# Antibody Fv variants against the MSMEG_0570 family protein

The target is a bacterial MSMEG_0570 family protein.

Target sequence: MPEVDFRIRWPDGSEETCYSPSTAIRTYLSAGTSYPLRDFMDRSLAGLDLAAQRVEAKYGFRCTSADAQAARLTARAAEFSPEETIKCLSMT

Starting Fv, numbered sequentially along each chain: VH: QVQLVQSGAEVKKPGASVKVSCKAFGYTFTTYAIHWVRQAPGQGLEWVGWIYNKYGVTKYAQKFQGRVTMTRDTSISTAYMELSRLRSDDTAVYYCARYKLFGTGELVSWGQGTMVTVSS VL: DIQMTQSPSSVSASVGDRVTIACQASQYISKLLNWYQQRPGKAPQLLIYKASSLKSGVPSRFSGSGSGTDFTLTINSLQPEDFATYYCQQYYSPPYTFGGGTKLEIK

This is the structural model for those sequences.
Amino acid sequence: MPEVDFRIRWPDGSEETCYSPSTAIRTYLSAGTSYPLRDFMDRSLAGLDLAAQRVEAKYGFRCTSADAQAARLTARAAEFSPEETIKCLSMT
Amino acid sequence: QVQLVQSGAEVKKPGASVKVSCKAFGYTFTTYAIHWVRQAPGQGLEWVGWIYNKYGVTKYAQKFQGRVTMTRDTSISTAYMELSRLRSDDTAVYYCARYKLFGTGELVSWGQGTMVTVSS
Amino acid sequence: DIQMTQSPSSVSASVGDRVTIACQASQYISKLLNWYQQRPGKAPQLLIYKASSLKSGVPSRFSGSGSGTDFTLTINSLQPEDFATYYCQQYYSPPYTFGGGTKLEIK
């Protein structure tokens, strides 16, 4: 499956590159778009869960990389308030 | 109806560990966090930590870091808090409460509390 | 850590009185503050979330206000069932700390 990297900027200005094992994330996030953190988390966790489901359907086991990415986003997001802004910088 | 049911009272000696359970009913367990809050007799509320049930992500108050472990079993919609190396000032009622991560921010649907008594 | 300072620590008032309880955060928390009521021997119950939003079923005599660092809970026309301890809590960043509480006693 085509993998997607997406780069984000957290409310404190720090940036990181995130991984999705399939293109599913493209239906939930748009490059260049800013989101309230609450909305970004709803979108990114849904997209990563769908990506993990697609991998499971094709290969017969759940993709641990998608779940690991979702857990890292959840842990990091908990450092900010849900009303702060996060930006999806790019998708490749 | 949303309900959190906690395990029964515990009496422990200093140096022991305690594990309190919190079983959830009436909602989708995996899309919520569980917060743990304690209250020593005659004292105020003290936040211990939280767990996000789907991924097991935790955050603990610094005071408890290294002594508390929060876990969950999503197959039975149950969260756990284990506190080790107990001392007399850990005597308290321990509450679980559910929280919609990134939602409206309130702690709702509190459990009934679990009294933990630490005495020599 | 964000320290929550609650005042007064106790208040004695009569039925029908207006009571105001203050809560101050040690740093900016927007409106991410809850108020809880705890009756003796019971778990806390949410009254107000996001500084000023009443939880469903809470009587309209309860109101909350504030933003930033300074918040208030007001009880208009105090009733006998309002005898309890009240706590504020910030949920801006962990640890999600509580105020020290205000015990409301009826004269």

All structures are computer models, and the effects on binding are predicted from those models rather than measured.

## The CDR3 loops near target T74 and A78

The first variant, with the starting Fv as the reference, carries heavy-chain L101T in CDR-H3, where the leucine only grazes target T74. The predicted effect is strongly negative. The variant cannot be placed reliably on the target. So slight a contact does not explain the result, although the leucine may help to shape the loop.

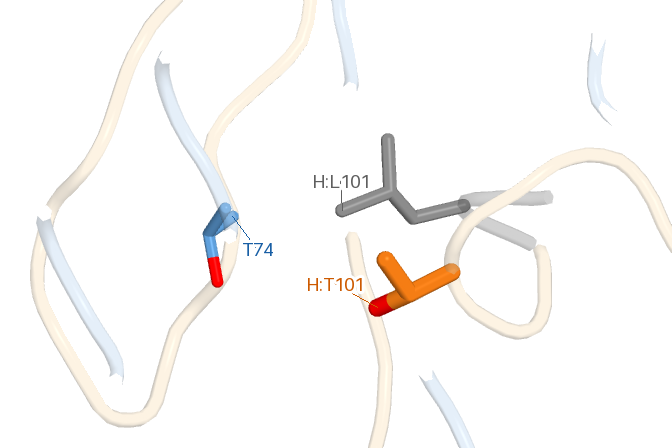
Heavy-chain L101T beside target T74, with the old side chain in gray, the new one in orange and the target in blue. Dashes in these pictures mark polar contacts in a single prediction; only those that persist from model to model count as bonds in the text.

Light-chain Y96V shrinks a CDR-L3 tyrosine that just reaches target A78. The predicted effect is neutral, and the tyrosine stays. Valine makes no consistent target contact, while light-chain Y92 gains a backbone hydrogen bond to target S81 and light-chain P94 settles against target E79. The ring appears to add little that neighboring residues cannot make up.

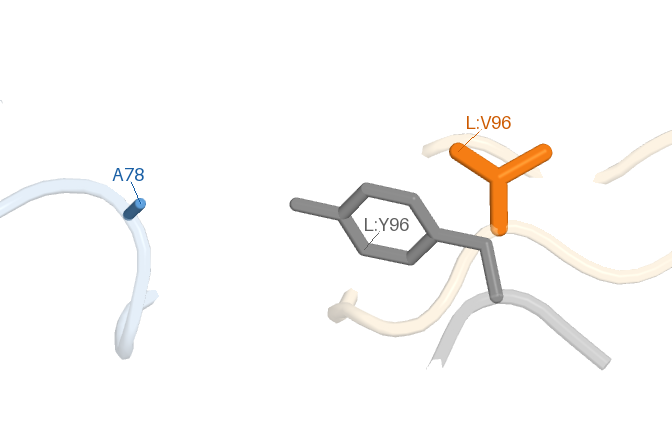
Light-chain Y96V beside target A78.

## CDR-H2 and the target helices

Heavy-chain Y55 lies against L45, A70 and A71 on the helical surface of the target. Shortening it through Y55V is expected to hurt. No dependable binding geometry emerges for this variant. Valine is hydrophobic, but probably too short to cover the nonpolar patch that the aromatic ring spans.

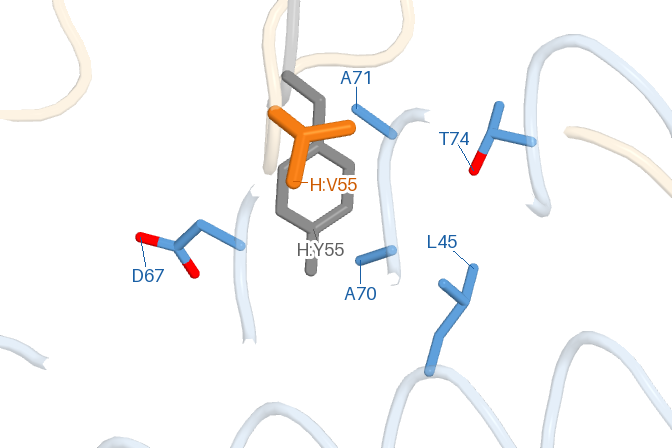
Heavy-chain Y55V with target L45, A70, A71 and their neighbors.

Heavy-chain Y52W enlarges the aromatic residue that rests on target T74. This mutation is expected to hurt considerably. The position of the Fv becomes uncertain, so no new contacts can be assigned. The space beside the helix may accommodate a phenol ring but not the bulkier indole.

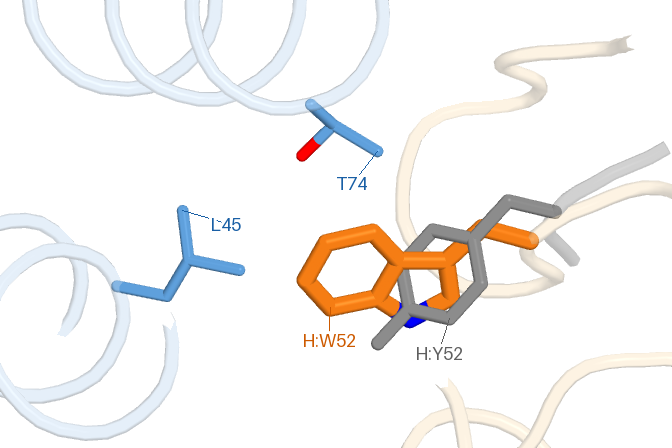
Heavy-chain Y52W with target L45 and T74.

In heavy-chain V57S, a small polar residue replaces a valine nestled against target A71, T74 and A75. A large negative effect is predicted. The model settles on no reliable arrangement of the complex. These target residues all present methyl groups, which likely favor the branched hydrocarbon of valine over a hydroxyl.

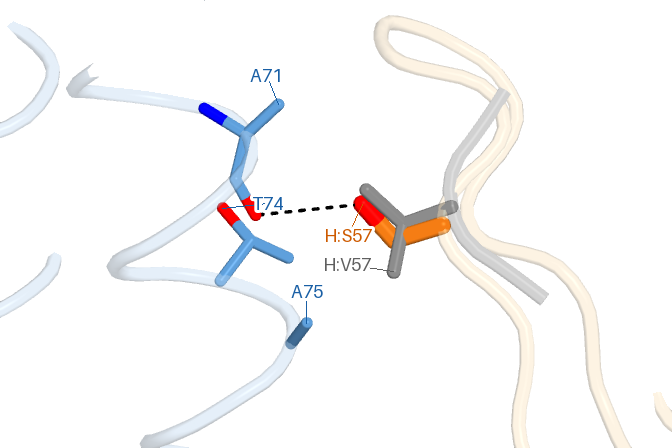
Heavy-chain V57S with target A71, T74 and A75.

Heavy-chain Y55T puts threonine in place of the tyrosine covering target L45, A70 and A71. The predicted effect is strongly negative, leaving the starting Fv as the reference. The modelled placement is again unreliable. Threonine and valine are both short and β-branched, so the two results suggest that this position needs the reach and flat surface of a ring.

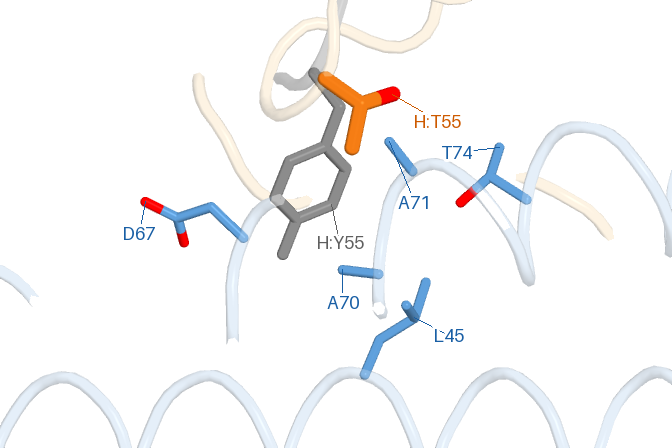
Heavy-chain Y55T with target L45, A70, A71 and their neighbors.

## CDR-L3 and CDR-H2 along target A78 to E84

Light-chain S93R lengthens a CDR-L3 residue that has no persistent contact with the target. The predicted effect is strongly positive, and this variant becomes the reference. The arginine lies against target F80 and forms a salt bridge with target E84. It probably suits this loop because its long side chain offers a packing surface to the phenylalanine while bringing a positive charge to the glutamate.

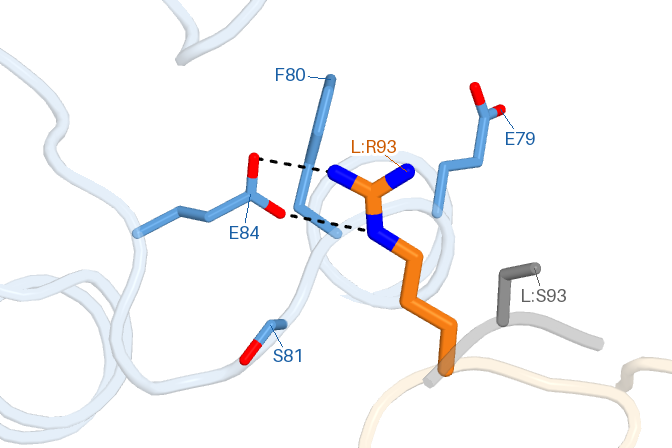
Light-chain S93R with target E79, F80, S81 and E84.

On this background, heavy-chain W50I replaces the CDR-H2 tryptophan that abuts target A78. The mutation is expected to hurt substantially. The resulting complex is too uncertain for its contacts to be read. Because alanine projects so little from the helix, the antibody may need a large side chain to reach it.

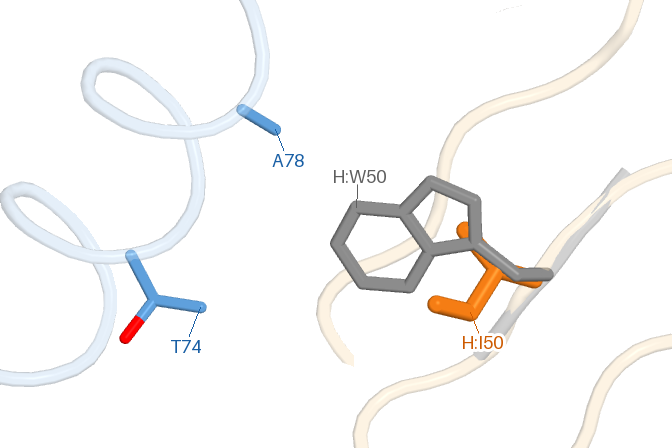
Heavy-chain W50I, superimposed on the reference pose, with target T74 and A78.

Light-chain R93M exchanges the arginine that engages target F80 and E84 for a long, uncharged residue. With a strongly negative predicted effect, it is not retained. The variant has no trustworthy pose. Methionine could offer packing but cannot form a salt bridge, which suggests that length alone is insufficient and that the charged group matters.

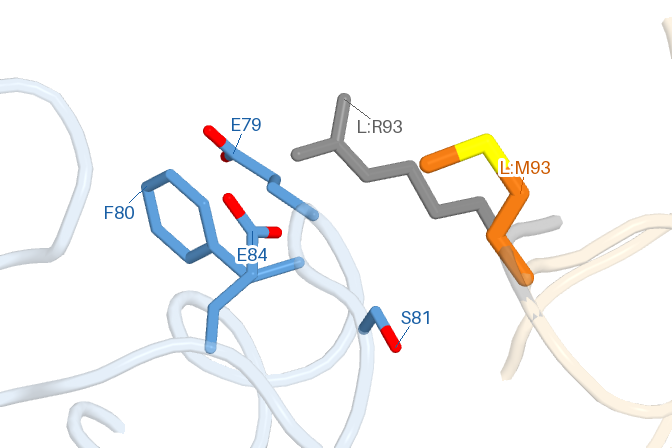
Light-chain R93M with target E79, F80, S81 and E84.

## CDR-H3 and CDR-L1 around target P82

Heavy-chain F102 in CDR-H3 sits among target R38, M41, A77, A78 and P82, with its backbone hydrogen-bonded to R38. The mutation F102D is expected to hurt greatly. Aspartate keeps the backbone bond and the contact with R38 but loses the rest. An acid near an arginine might seem attractive, yet it apparently cannot compensate for vacating a largely hydrophobic pocket.

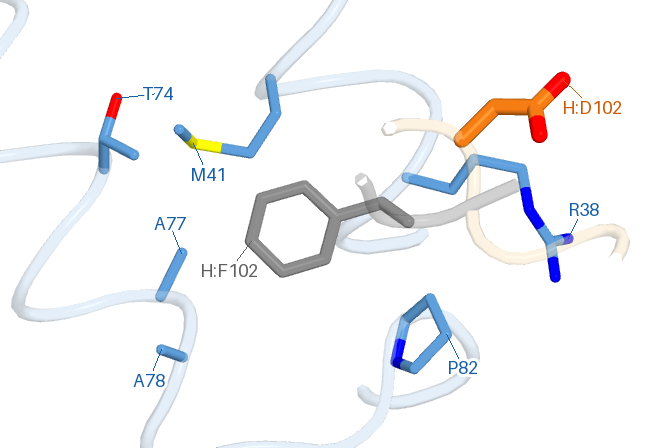
Heavy-chain F102D with target R38, M41, T74, A77, A78 and P82.

Light-chain L32H alters a CDR-L1 leucine that touches target P82 and E83. The predicted effect is negative. Histidine stays against E83 and hydrogen-bonds to it, but gives up P82. Light-chain S30 also loses its hydrogen bond to target E83, while light-chain R93 gains one to the backbone of target E79. The new polar bonds may not repay the displaced bond and the cost of shielding histidine from water.

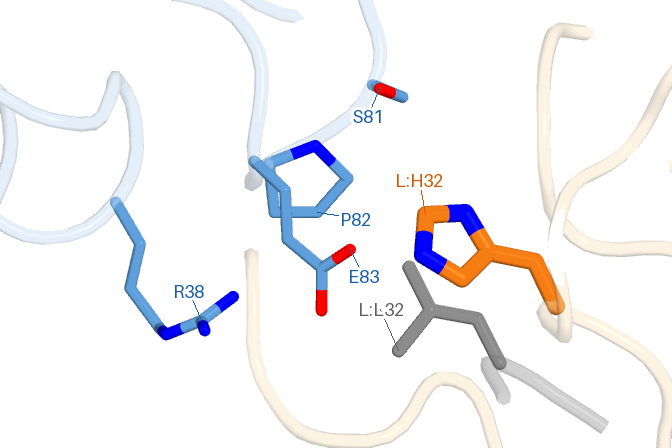
Light-chain L32H with target R38, S81, P82 and E83.

Heavy-chain F102W places a larger ring where phenylalanine meets target R38, M41, A77, A78 and P82. It is expected neither to help nor to hurt, and the reference keeps phenylalanine. Tryptophan preserves the backbone bond to R38 and most of the packing, trading target A78 for T74. Set beside the aspartate variant, this suggests that the pocket favors a large nonpolar side chain and tolerates either ring.

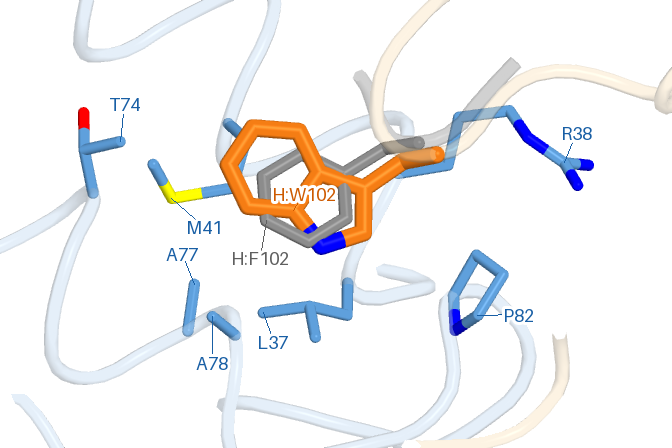
Heavy-chain F102W with target R38, M41, T74, A77, A78 and P82.

## CDR-L3 and CDR-H2 along target A71 to P82

Light-chain P94L replaces a CDR-L3 proline that leans on target A78 in the reference. This mutation is expected to help and is carried forward with light-chain S93R. Leucine contacts the same alanine, so no new partner accounts for the gain. It may fit more closely or relax the constraint that proline places on the loop.

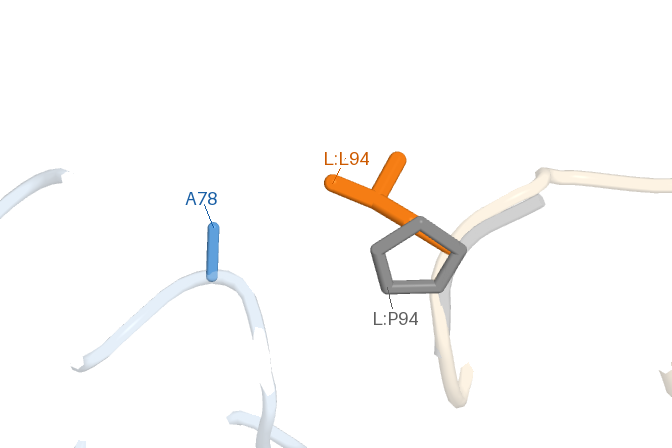
Light-chain P94L beside target A78.

Light-chain L94W then enlarges the leucine lying on target A78. The predicted effect is sharply negative, and leucine is kept. Tryptophan hydrogen-bonds to the backbone of target A78 and F80. Elsewhere, heavy-chain Y55 parts from target D67, heavy-chain F102 parts from target A78, and light-chain S30 loses its bond to target E83. These scattered losses suggest that the indole is bulky enough to shift the whole Fv.

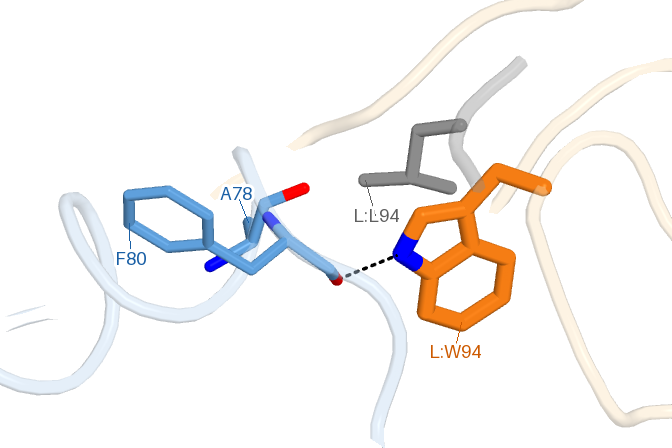
Light-chain L94W with target A78 and F80.

In light-chain Y91L, leucine replaces a CDR-L3 tyrosine at the fringe of target P82. A positive effect is predicted, making this variant the reference. Leucine also only brushes P82, while packing is lost between heavy-chain F102 and target R38 and between light-chain L32 and target P82. The contacts do not explain the improvement.

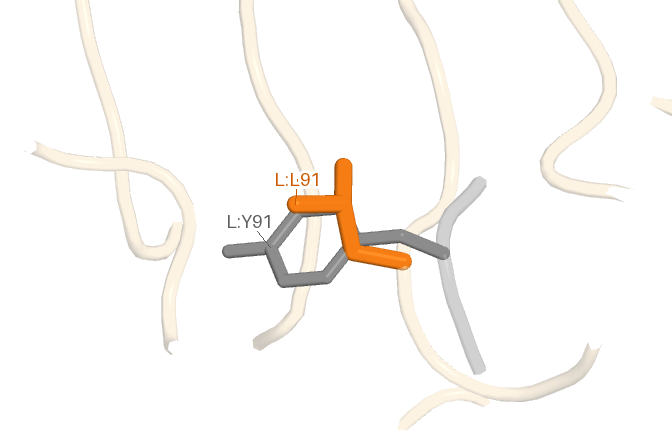
Light-chain Y91L, with no target residue near enough to be drawn.

Heavy-chain V57S is now made in the updated reference, where the CDR-H2 valine still covers target A71, T74 and A75. As before, it is expected to hurt severely. This time the contacts can be read: serine hydrogen-bonds to the backbone of A71 and touches A75, but no longer packs against A71 or T74. Heavy-chain F102 gains a backbone bond to target R38 but leaves target A78, and light-chain L32 regains target P82. The added hydrogen bonds seem a poor substitute for the nonpolar fit of valine.

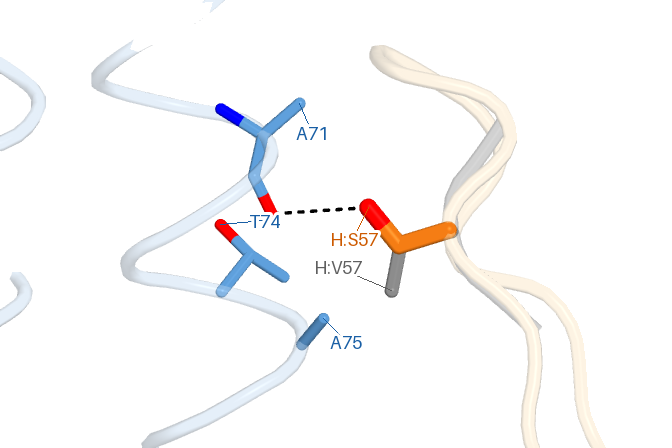
Heavy-chain V57S in the updated reference, with target A71, T74 and A75.

## The interface as a whole

The best design combines light-chain Y91L, S93R and P94L with the starting heavy chain. Relative to the starting Fv, the predicted effect is strongly positive, and the interface is modelled with confidence.

Final Fv: VH: QVQLVQSGAEVKKPGASVKVSCKAFGYTFTTYAIHWVRQAPGQGLEWVGWIYNKYGVTKYAQKFQGRVTMTRDTSISTAYMELSRLRSDDTAVYYCARYKLFGTGELVSWGQGTMVTVSS VL: DIQMTQSPSSVSASVGDRVTIACQASQYISKLLNWYQQRPGKAPQLLIYKASSLKSGVPSRFSGSGSGTDFTLTINSLQPEDFATYYCQQLYRLPYTFGGGTKLEIK

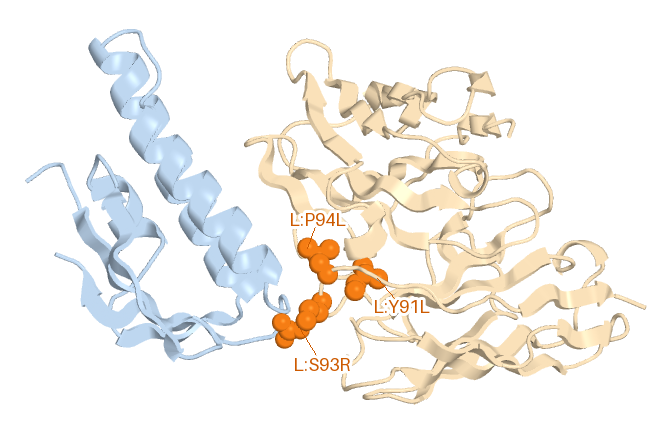
The final complex, with the target in pale blue, the Fv in pale orange and the side chains that differ from the start as orange spheres.

Against the target helices, the predictions favor closely fitted aromatic and aliphatic side chains. Heavy-chain Y52 and L101 meet target T74, heavy-chain Y55 covers target D67, A70 and A71, and heavy-chain V57 lies on target A71, T74 and A75. Heavy-chain position 102 needs a ring, either phenylalanine or tryptophan, among target M41, A77 and P82. Tryptophan is also preferred to isoleucine at heavy-chain position 50. Heavy-chain K54 pairs with target D49 but sits near the like charge of target R62, and no variant tests it.

Along the acidic target loop, the predictions favor charge pairing and hydrogen bonds. Light-chain R93 bridges to target E84 and bonds to the backbone of target E79, light-chain Y92 engages target S81, and light-chain S30 and L32 hold target E83. Leucine is preferred at light-chain position 94, against target A78, and for less clear reasons at light-chain position 91.

The same predictions argue against small or polar replacements for the hydrophobic contact residues, even where a hydrogen bond is gained. They also disfavor removing the charge at light-chain position 93 and introducing tryptophan at heavy-chain position 52 or light-chain position 94.